Sequence variation in a minibinder directed at a Streptomyces NUDIX hydrolase

The target is a NUDIX hydrolase from Streptomyces: MLWTGVSALFTDARGRVLLERVDYRPHCLLPGGAVEAGEPPSAAIAREVREELGLDRVFTHVLALEWVPPTLPGLDGTGFPGEHLYVYEGGTLSPADLAAVVLPPREVTGLVWARPEELGAYMVASDVPRVRAALAARGAGGPVVLEGGRPPGGAGKRGGHTDT

The starting minibinder is: SAYELFVDEDGNIVLRFRDDDGNLIDAVIVERDGKTYLVFKDEDGEVLSANRVTDELDFQLAFMVMEGITDLEAMKEFFAENAPQ

The two are predicted to dock like this:
């Protein structure tokens, strides 16, 4: 069964991206989580941001939509089935927002504000193109679409074709 | 540079950043006897300064780090000069 995930892109005034350290993985993540049954994606990300950061925010604009490919089951028979992942515009965090953050007692152990060129030091390599594409989509007319971190495949002759 | 926010082993909020010379600095918010202190520590945990602060001064610390205004000696002087009575 395919999952639906949501995440939020927040930056500070200098363009650093907000990432979370978590106690169950070695790499940082954007704020976010899974969409629950009967829950719209915009409600899911608002809920996750409140739980993880203690901030009340409204999310209405998607910067990126990605099909995240599955992984093969491990020796224990478990595997990630893949997901459709929404990356919402979170906006710019002010010093007041930083001062208002409340970390939960578990799961999120710290926050990192990293420059876009530093993301590879903090995130799994496959997550970095998604975050950079979401950053580049700011100010564009609509969300960027990704499949495994790349623009959709070149089956058609448009889109992936360039004369220059 | 990147900066980090976390809670240390003693339950204190820590804002970790690099100063203008590239030194890794922890700005630790310590509650003691109903008062709040801002303690700058180096990466070995040695106290570099300690000053009483208010909520407004916490806000100013966040602003300095977010804006990259991270000359440590100037920061220490600012919080020393503006410490409440």
């Amino acid at each position: 069964m395919l999952w639906t995930g949501v995440s939020a892109l927040f930056t500070d005034a200098r363009g650093r991206v907000l990432l979370e350290r978590v106690d169950y993985r070695p790499h940082c993540l954007l704020p976010g989580g899974a969409v629950e049954a009967g829950e719209p994606p915009s409600a899911a990300i608002a809920r996750e941001v409140r739980e993880e950061l203690g901030l009340d925010r409204v999310f209405t604009h998607v910067l990126a939509l990605e099909w995240v490919p599955p992984t093969l089951p491990g020796l224990d028979g478990t595997g990630f089935p893949g997901e459709h992942l929404y990356v919402y515009e979170g906006g710019t965090l002010s010093p007041a927002d930083l001062a208002a953050v409340v970390l939960p007692p578990r799961e999120v152990t710290g926050l990192v504000w990293a420059r876009p060129e530093e993301l590879g030091a903090y995130m799994v390599a496959s997550d970095v193109p998604r975050v950079r594409a979401a950053l580049a989509a700011r100010g564009a007319g609509g969300p960027v679409v990704l499949e495994g971190g790349r623009p959709p495949g070149g089956a058609g002759k448009r889109g992936g074709h360039t004369d220059t | 540079s990147a900066y980090e926010l976390f809670v240390d082993e003693d339950g204190n909020i820590v804002l970790r950043f690099r100063d203008d010379d590239g030194n890794l600095i922890d700005a630790v918010i310590v509650e003691r006897d109903g008062k709040t202190y801002l303690v700058f520590k180096d990466e070995d945990g040695e106290v570099l300064s300690a000053n009483r602060v208010t909520d407004e001064l916490d806000f100013q610390l966040a602003f300095m780090v977010m804006e990259g205004i991270t000359d440590l000696e100037a920061m220490k002087e600012f919080f020393a000069e503006n410490a409440p009575q």

All structures, and all judgments of whether an edit strengthens, weakens or preserves binding, are computed rather than measured.

1. p.Val65Asp: predicted binding deteriorates sharply versus the baseline, meaning the best design so far, here the starting sequence. Val65, in the binder's first helix, only grazes target Arg16, and with aspartate in its place the binder cannot be reliably positioned on the target. So slight a contact does not explain so large a loss, although aspartate is a poor helix former and its charge may disturb the binder's own packing. Val65 is retained.

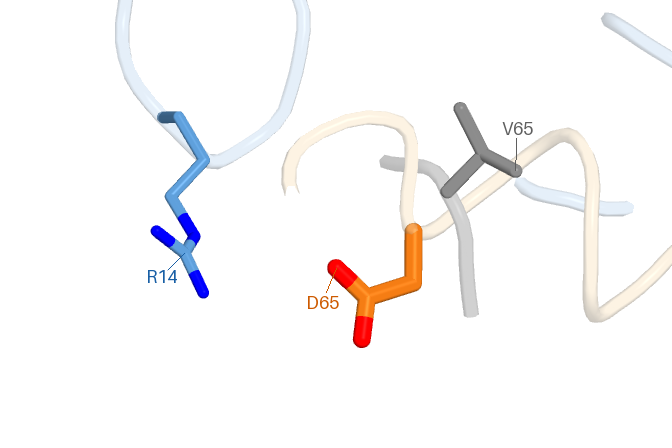
The p.Val65Asp edit near target Arg14, with the old side chain in gray, the new one in orange and the target in blue. Only one of the repeated predictions is pictured each time, with dashes for its possible hydrogen bonds; only those that persist from model to model count as bonds in the text.

2. What p.Ile13Lys/p.Phe63Ala produces is tighter predicted binding. Ile13, in the binder's second strand, has no persistent contact with the target, whereas lysine reaches across to hydrogen-bond with the backbone of target Ala99 and Val101. Its long, amine-tipped side chain is well suited to exposed carbonyl groups. In the binder's first helix, Ala63 rests against target Pro95, as phenylalanine does before the edit. The new hydrogen bonds are a plausible source of the gain, but neither edit is tested alone. Both pass into the new baseline.

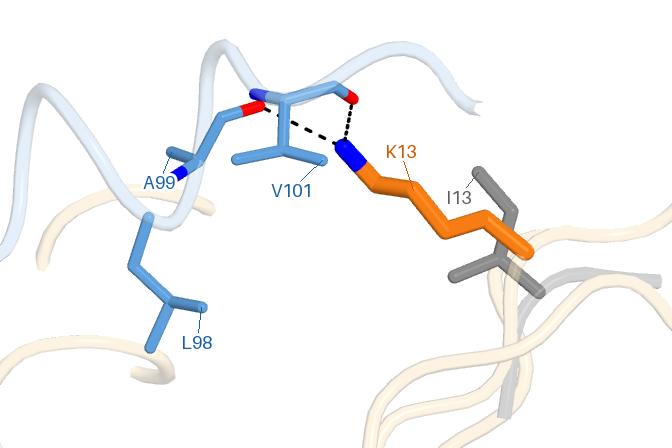
The p.Ile13Lys edit with target Leu98, Ala99 and Val101.

3. The complex between the target and the p.Tyr3Leu/p.Met75Ala candidate is predicted to be far weaker than that of the baseline. Tyr3, in the binder's first strand, hydrogen-bonds to target Asp12, lies against Asp12, Arg16 and Trp113, and pairs its backbone with that of Trp113. Met75, in the binder's second helix, makes no lasting target contact. The candidate yields no dependable model of the complex. Removing the tyrosine ring and hydroxyl is a likely cause, but an effect of Ala75 on the fold cannot be excluded. Neither edit is kept.

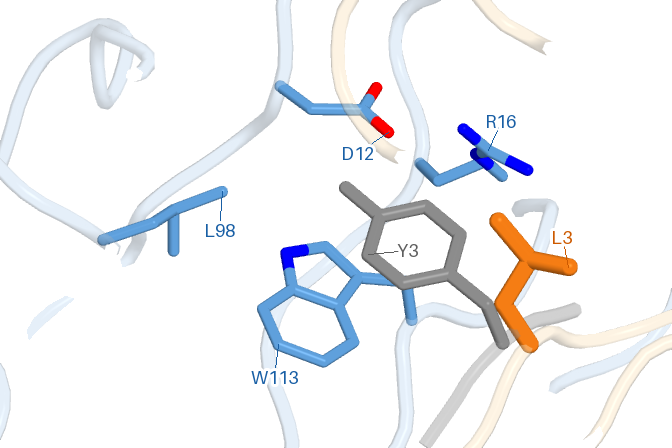
The p.Tyr3Leu edit with target Asp12, Arg16, Leu98 and Trp113.

4. p.Ala2Asp: computed binding deteriorates versus the baseline. Ala2, in the binder's amino-terminal loop, sits against target Tyr122. Aspartate forms a hydrogen bond to that tyrosine but brings its negative charge close to target Glu118, and binder Met66 loses its contact with target Asp12. Repulsion between the carboxylates probably contributes to a cost that the hydrogen bond cannot repay. Ala2 stays.

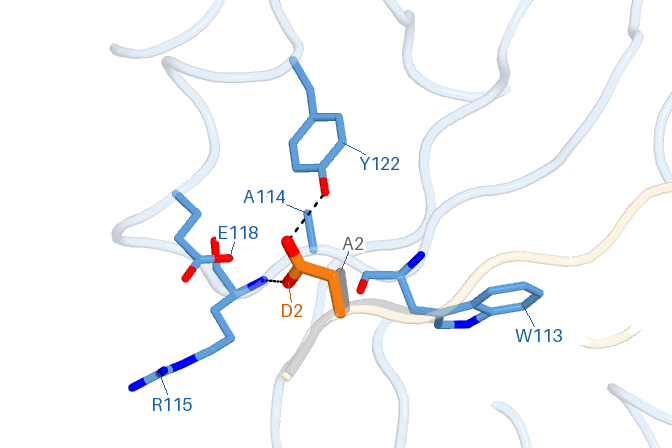
The p.Ala2Asp edit with target Trp113, Ala114, Arg115, Glu118 and Tyr122.

5. What p.Leu5Arg produces, where the target is concerned, is weaker modelled binding. Leu5, in the binder's first strand, nestles among target Val101, Leu111 and Trp113. Arginine preserves the backbone hydrogen bond to Leu111 but gives up this packing, and binder Lys13 no longer bonds to the backbone of target Val101. The likely explanation is that this nonpolar patch accommodates a compact hydrocarbon better than a long, charged side chain. The baseline is unchanged.

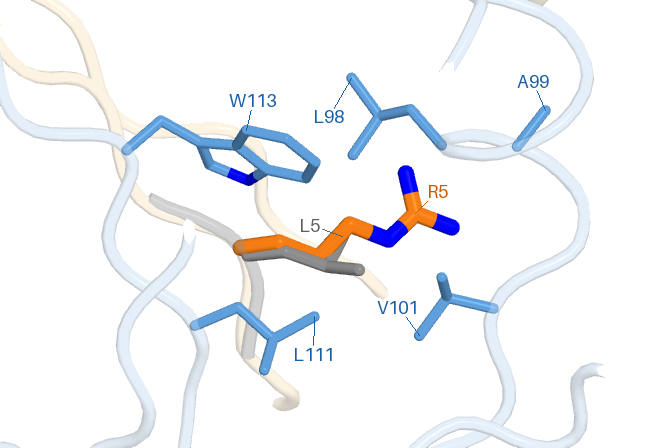
The p.Leu5Arg edit with target Leu98, Ala99, Val101, Leu111 and Trp113.

6. The p.Asp20Glu candidate is expected to bind about as tightly as the baseline. Position 20 lies in a binder loop, and neither residue engages the target consistently. Lengthening an acidic side chain away from the interface appears to matter little, and the edit is not carried forward.

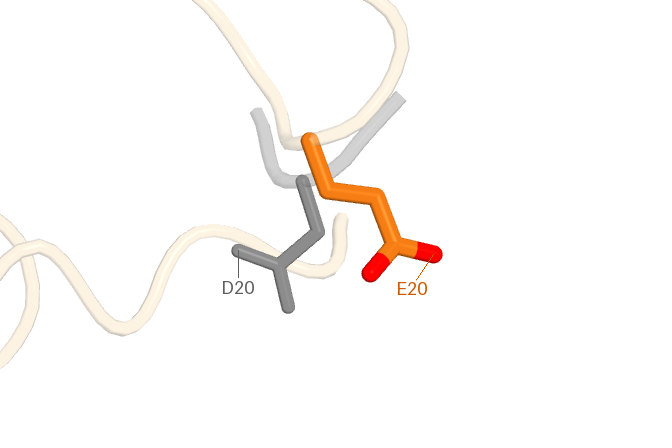
The p.Asp20Glu edit, with no target residue near enough to be shown.

7. p.Glu4Leu: predicted binding falls far below that of the baseline. Glu4, in the binder's first strand, forms a salt bridge with target Arg21 and leans on Val112. Leucine instead contacts target Arg21, Gly110 and Leu111, but offers the arginine no countercharge. Nonpolar packing thus seems a poor substitute for the ion pair, and Glu4 is retained.

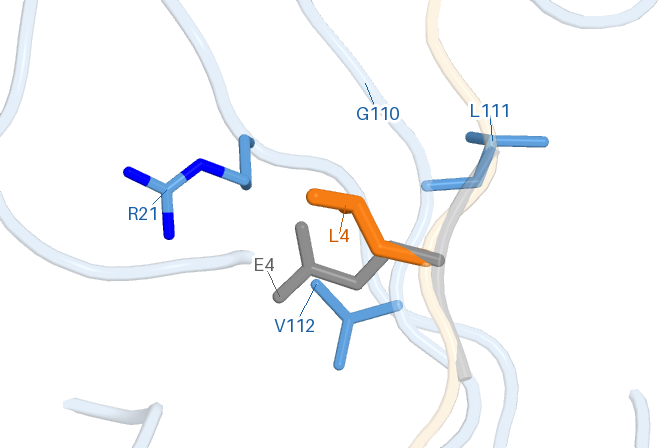
The p.Glu4Leu edit with target Arg21, Gly110, Leu111 and Val112.

8. What p.Glu4Asp/p.Phe6Tyr yields is much weaker computed binding. In the baseline's first strand, Glu4 pairs with target Arg21, while Phe6 only brushes target Leu103, Thr109 and Gly110. The candidate's placement is too uncertain for new contacts to be assigned. Aspartate keeps the charge but may be too short to reach the arginine well; the added hydroxyl at position 6 could also be responsible. Both edits are set aside.

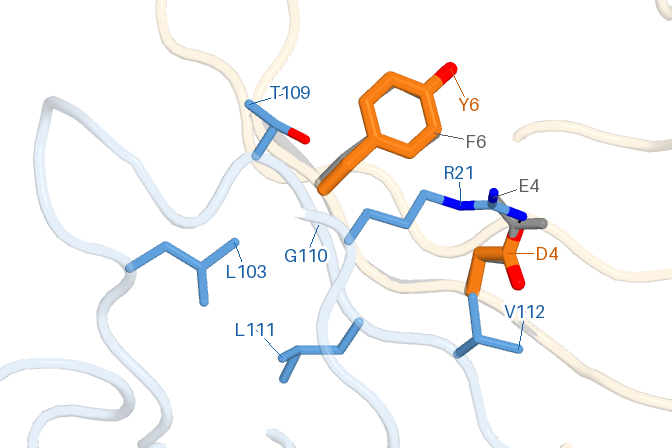
The p.Glu4Asp/p.Phe6Tyr edits with target Arg21, Leu103, Thr109, Gly110, Leu111 and Val112.

9. The complex between the target and the p.Val7Phe candidate is modelled as about as tight as that of the baseline. Either residue at this first-strand position of the binder lies against target Leu103. With phenylalanine, however, binder Leu5 loses its packing against target Val101 and Leu111, and binder Lys13 its hydrogen bond to Val101. The larger ring may compensate for these losses, or those particular contacts may be dispensable. Val7 remains.

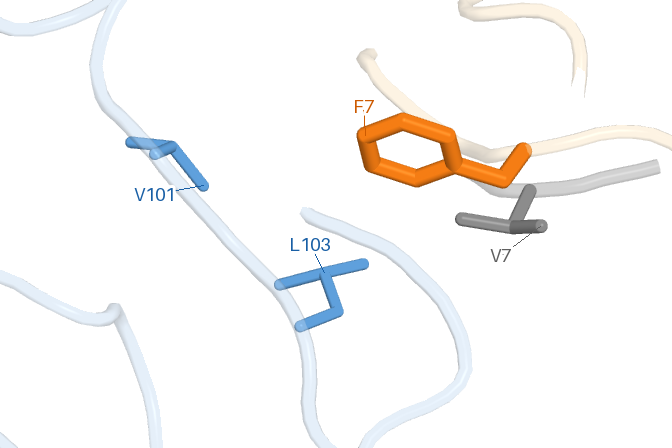
The p.Val7Phe edit with target Val101 and Leu103.

10. p.Ala2Val/p.Met66Leu: predicted binding deteriorates greatly versus the baseline. In the binder's terminal loop, Val2 keeps the contact with target Tyr122 and adds Trp113 and Ala114, while binder Leu5 gains a contact with target Leu103. In the binder's first helix, Leu66 meets target Asp12, Ser94, Pro95 and Leu98 just as methionine does, but its backbone no longer hydrogen-bonds to target Arg16. That loss, or a poorer fit of either branched side chain, may outweigh the added packing. The effects of the edits cannot be separated, and neither is kept.

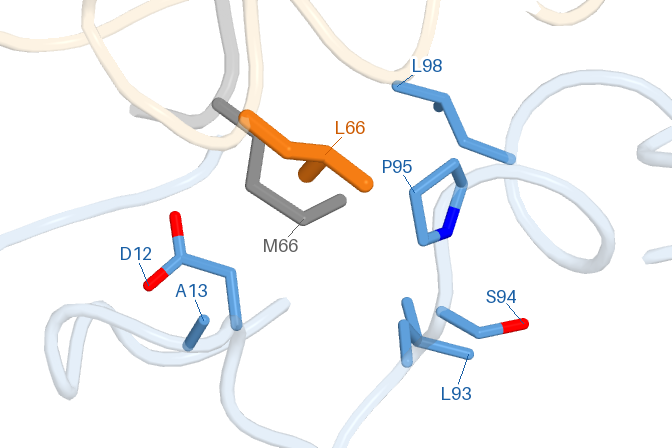
The p.Met66Leu edit with target Asp12, Ala13, Leu93, Ser94, Pro95 and Leu98.

11. What p.Ser1Gln produces is essentially unaltered predicted binding. The binder's first residue hydrogen-bonds to target Arg16 through its backbone both before and after the edit, which probably explains why the side chain makes little difference. The baseline keeps Ser1.

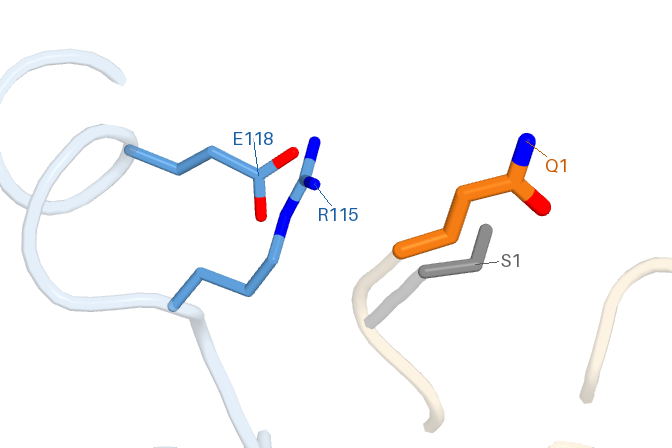
The p.Ser1Gln edit with target Arg115 and Glu118.

12. The p.Glu4Ala candidate is predicted to bind less tightly than the baseline. Truncating this first-strand side chain removes the salt bridge to target Arg21 and leaves only glancing contact with Leu111 and Val112. Together with the leucine result, this supports a role for the ion pair. Alanine costs less than leucine, perhaps because it does not also crowd the arginine with nonpolar bulk. Glu4 again stays.

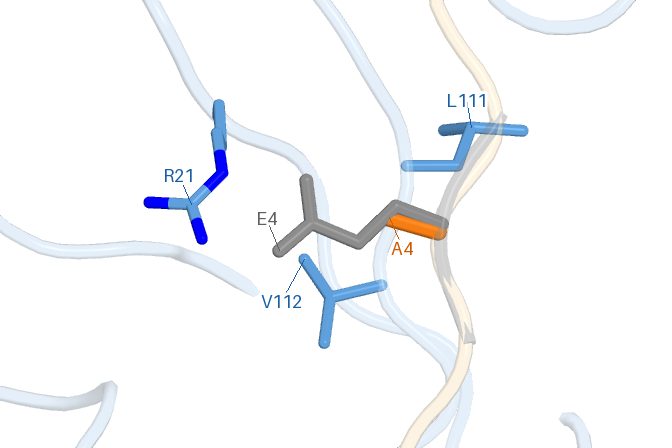
The p.Glu4Ala edit with target Arg21, Leu111 and Val112.

13. p.Glu4Arg/p.Ala62Leu: computed binding drops steeply from the baseline. Before the edits, binder Glu4 pairs with target Arg21, and Ala62, in the binder's first helix, fits against target Pro95 and Leu98. Afterwards, no trustworthy arrangement of the chains emerges. Charge reversal would turn attraction to Arg21 into repulsion, and leucine may be too large for the space alanine occupies, so either edit or both could account for the result. Neither is adopted.

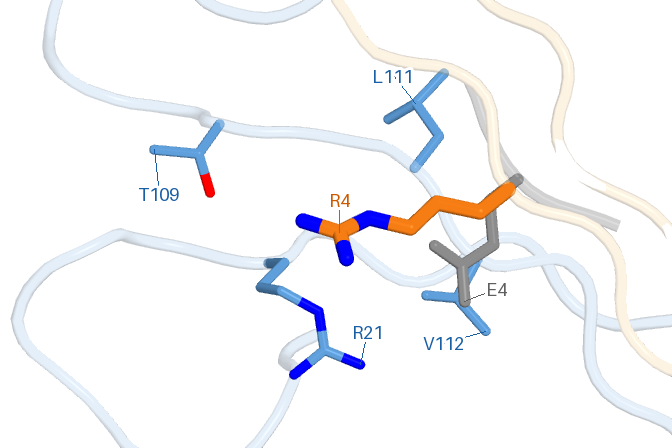
The p.Glu4Arg edit with target Arg21, Thr109, Leu111 and Val112.

14. What p.Tyr3Ile gives is weaker modelled binding. Isoleucine maintains the first strand's backbone pairing and side-chain contact with target Trp113. It lacks the tyrosine's hydrogen bond to target Asp12 and its packing against Asp12 and Arg16, and binder Ser1 also loses its bond to Arg16. In agreement with the earlier candidate carrying Leu3, an aliphatic residue seems unable to serve the polar side of this site. Tyr3 is retained.

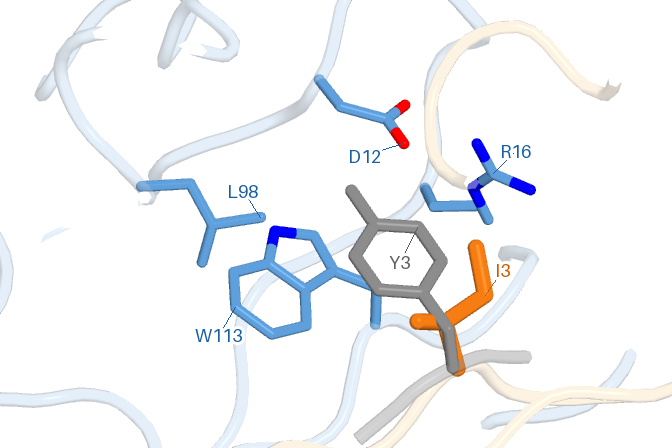
The p.Tyr3Ile edit with target Asp12, Arg16, Leu98 and Trp113.

15. The complex between the target and the p.Phe59Ile candidate is predicted to be tighter than that of the baseline. Both residues, in the binder's first helix, rest on target Pro95 and Ala96, so the contacts alone do not explain the gain. The smaller aliphatic side chain may sit more comfortably against the start of this target helix. The edit is carried forward.

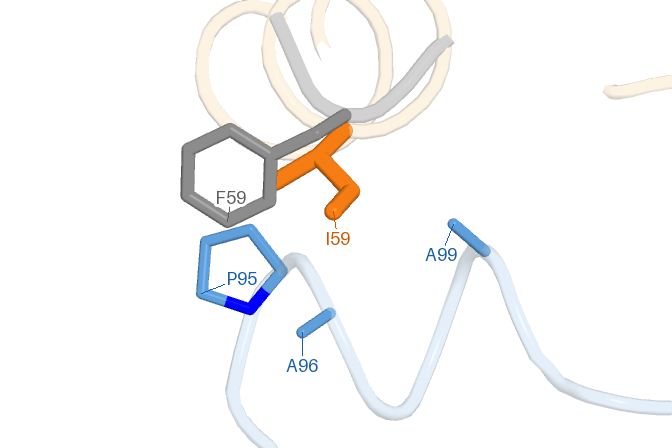
The p.Phe59Ile edit with target Pro95, Ala96 and Ala99.

The best design overall, p.Ile13Lys/p.Phe59Ile/p.Phe63Ala, has a confidently modelled interface and is predicted to bind far better than the starting minibinder. Its sequence is: SAYELFVDEDGNKVLRFRDDDGNLIDAVIVERDGKTYLVFKDEDGEVLSANRVTDELDIQLAAMVMEGITDLEAMKEFFAENAPQ

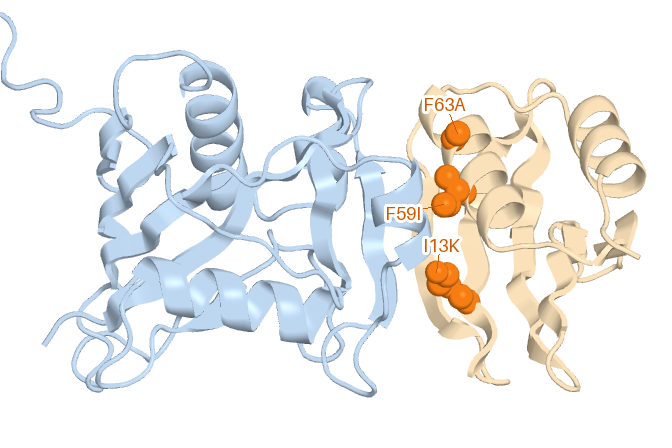
The whole final complex, with the target in pale blue, the binder in pale orange and the side chains changed by p.Ile13Lys/p.Phe59Ile/p.Phe63Ala as orange spheres.

Against this target, the predictions favor a binder whose first strand pairs with the backbone of target Leu111 and Trp113 and matches each side chain to its surroundings. Binder position 3 does best with tyrosine, which engages target Asp12, Arg16 and Trp113; position 4 with glutamate, facing target Arg21; and position 5 with leucine, in the nonpolar patch of target Val101, Leu111 and Trp113. Position 7 accepts either valine or phenylalanine against target Leu103.

On the binder's first helix, the predictions favor nonpolar residues of modest size around target Pro95: isoleucine at 59, alanine at 62 and 63, and methionine at 66. Lysine at binder position 13 adds hydrogen bonds to the backbone of target Ala99 and Val101. The preferences at 13, 62, 63 and 66 rest on paired edits and are correspondingly less certain. The changes to avoid, as far as predicted binding is concerned, are aspartate at binder position 2 or 65, an aliphatic replacement for Tyr3, loss of the glutamate at position 4, arginine at position 5, and valine at 2 combined with leucine at 66.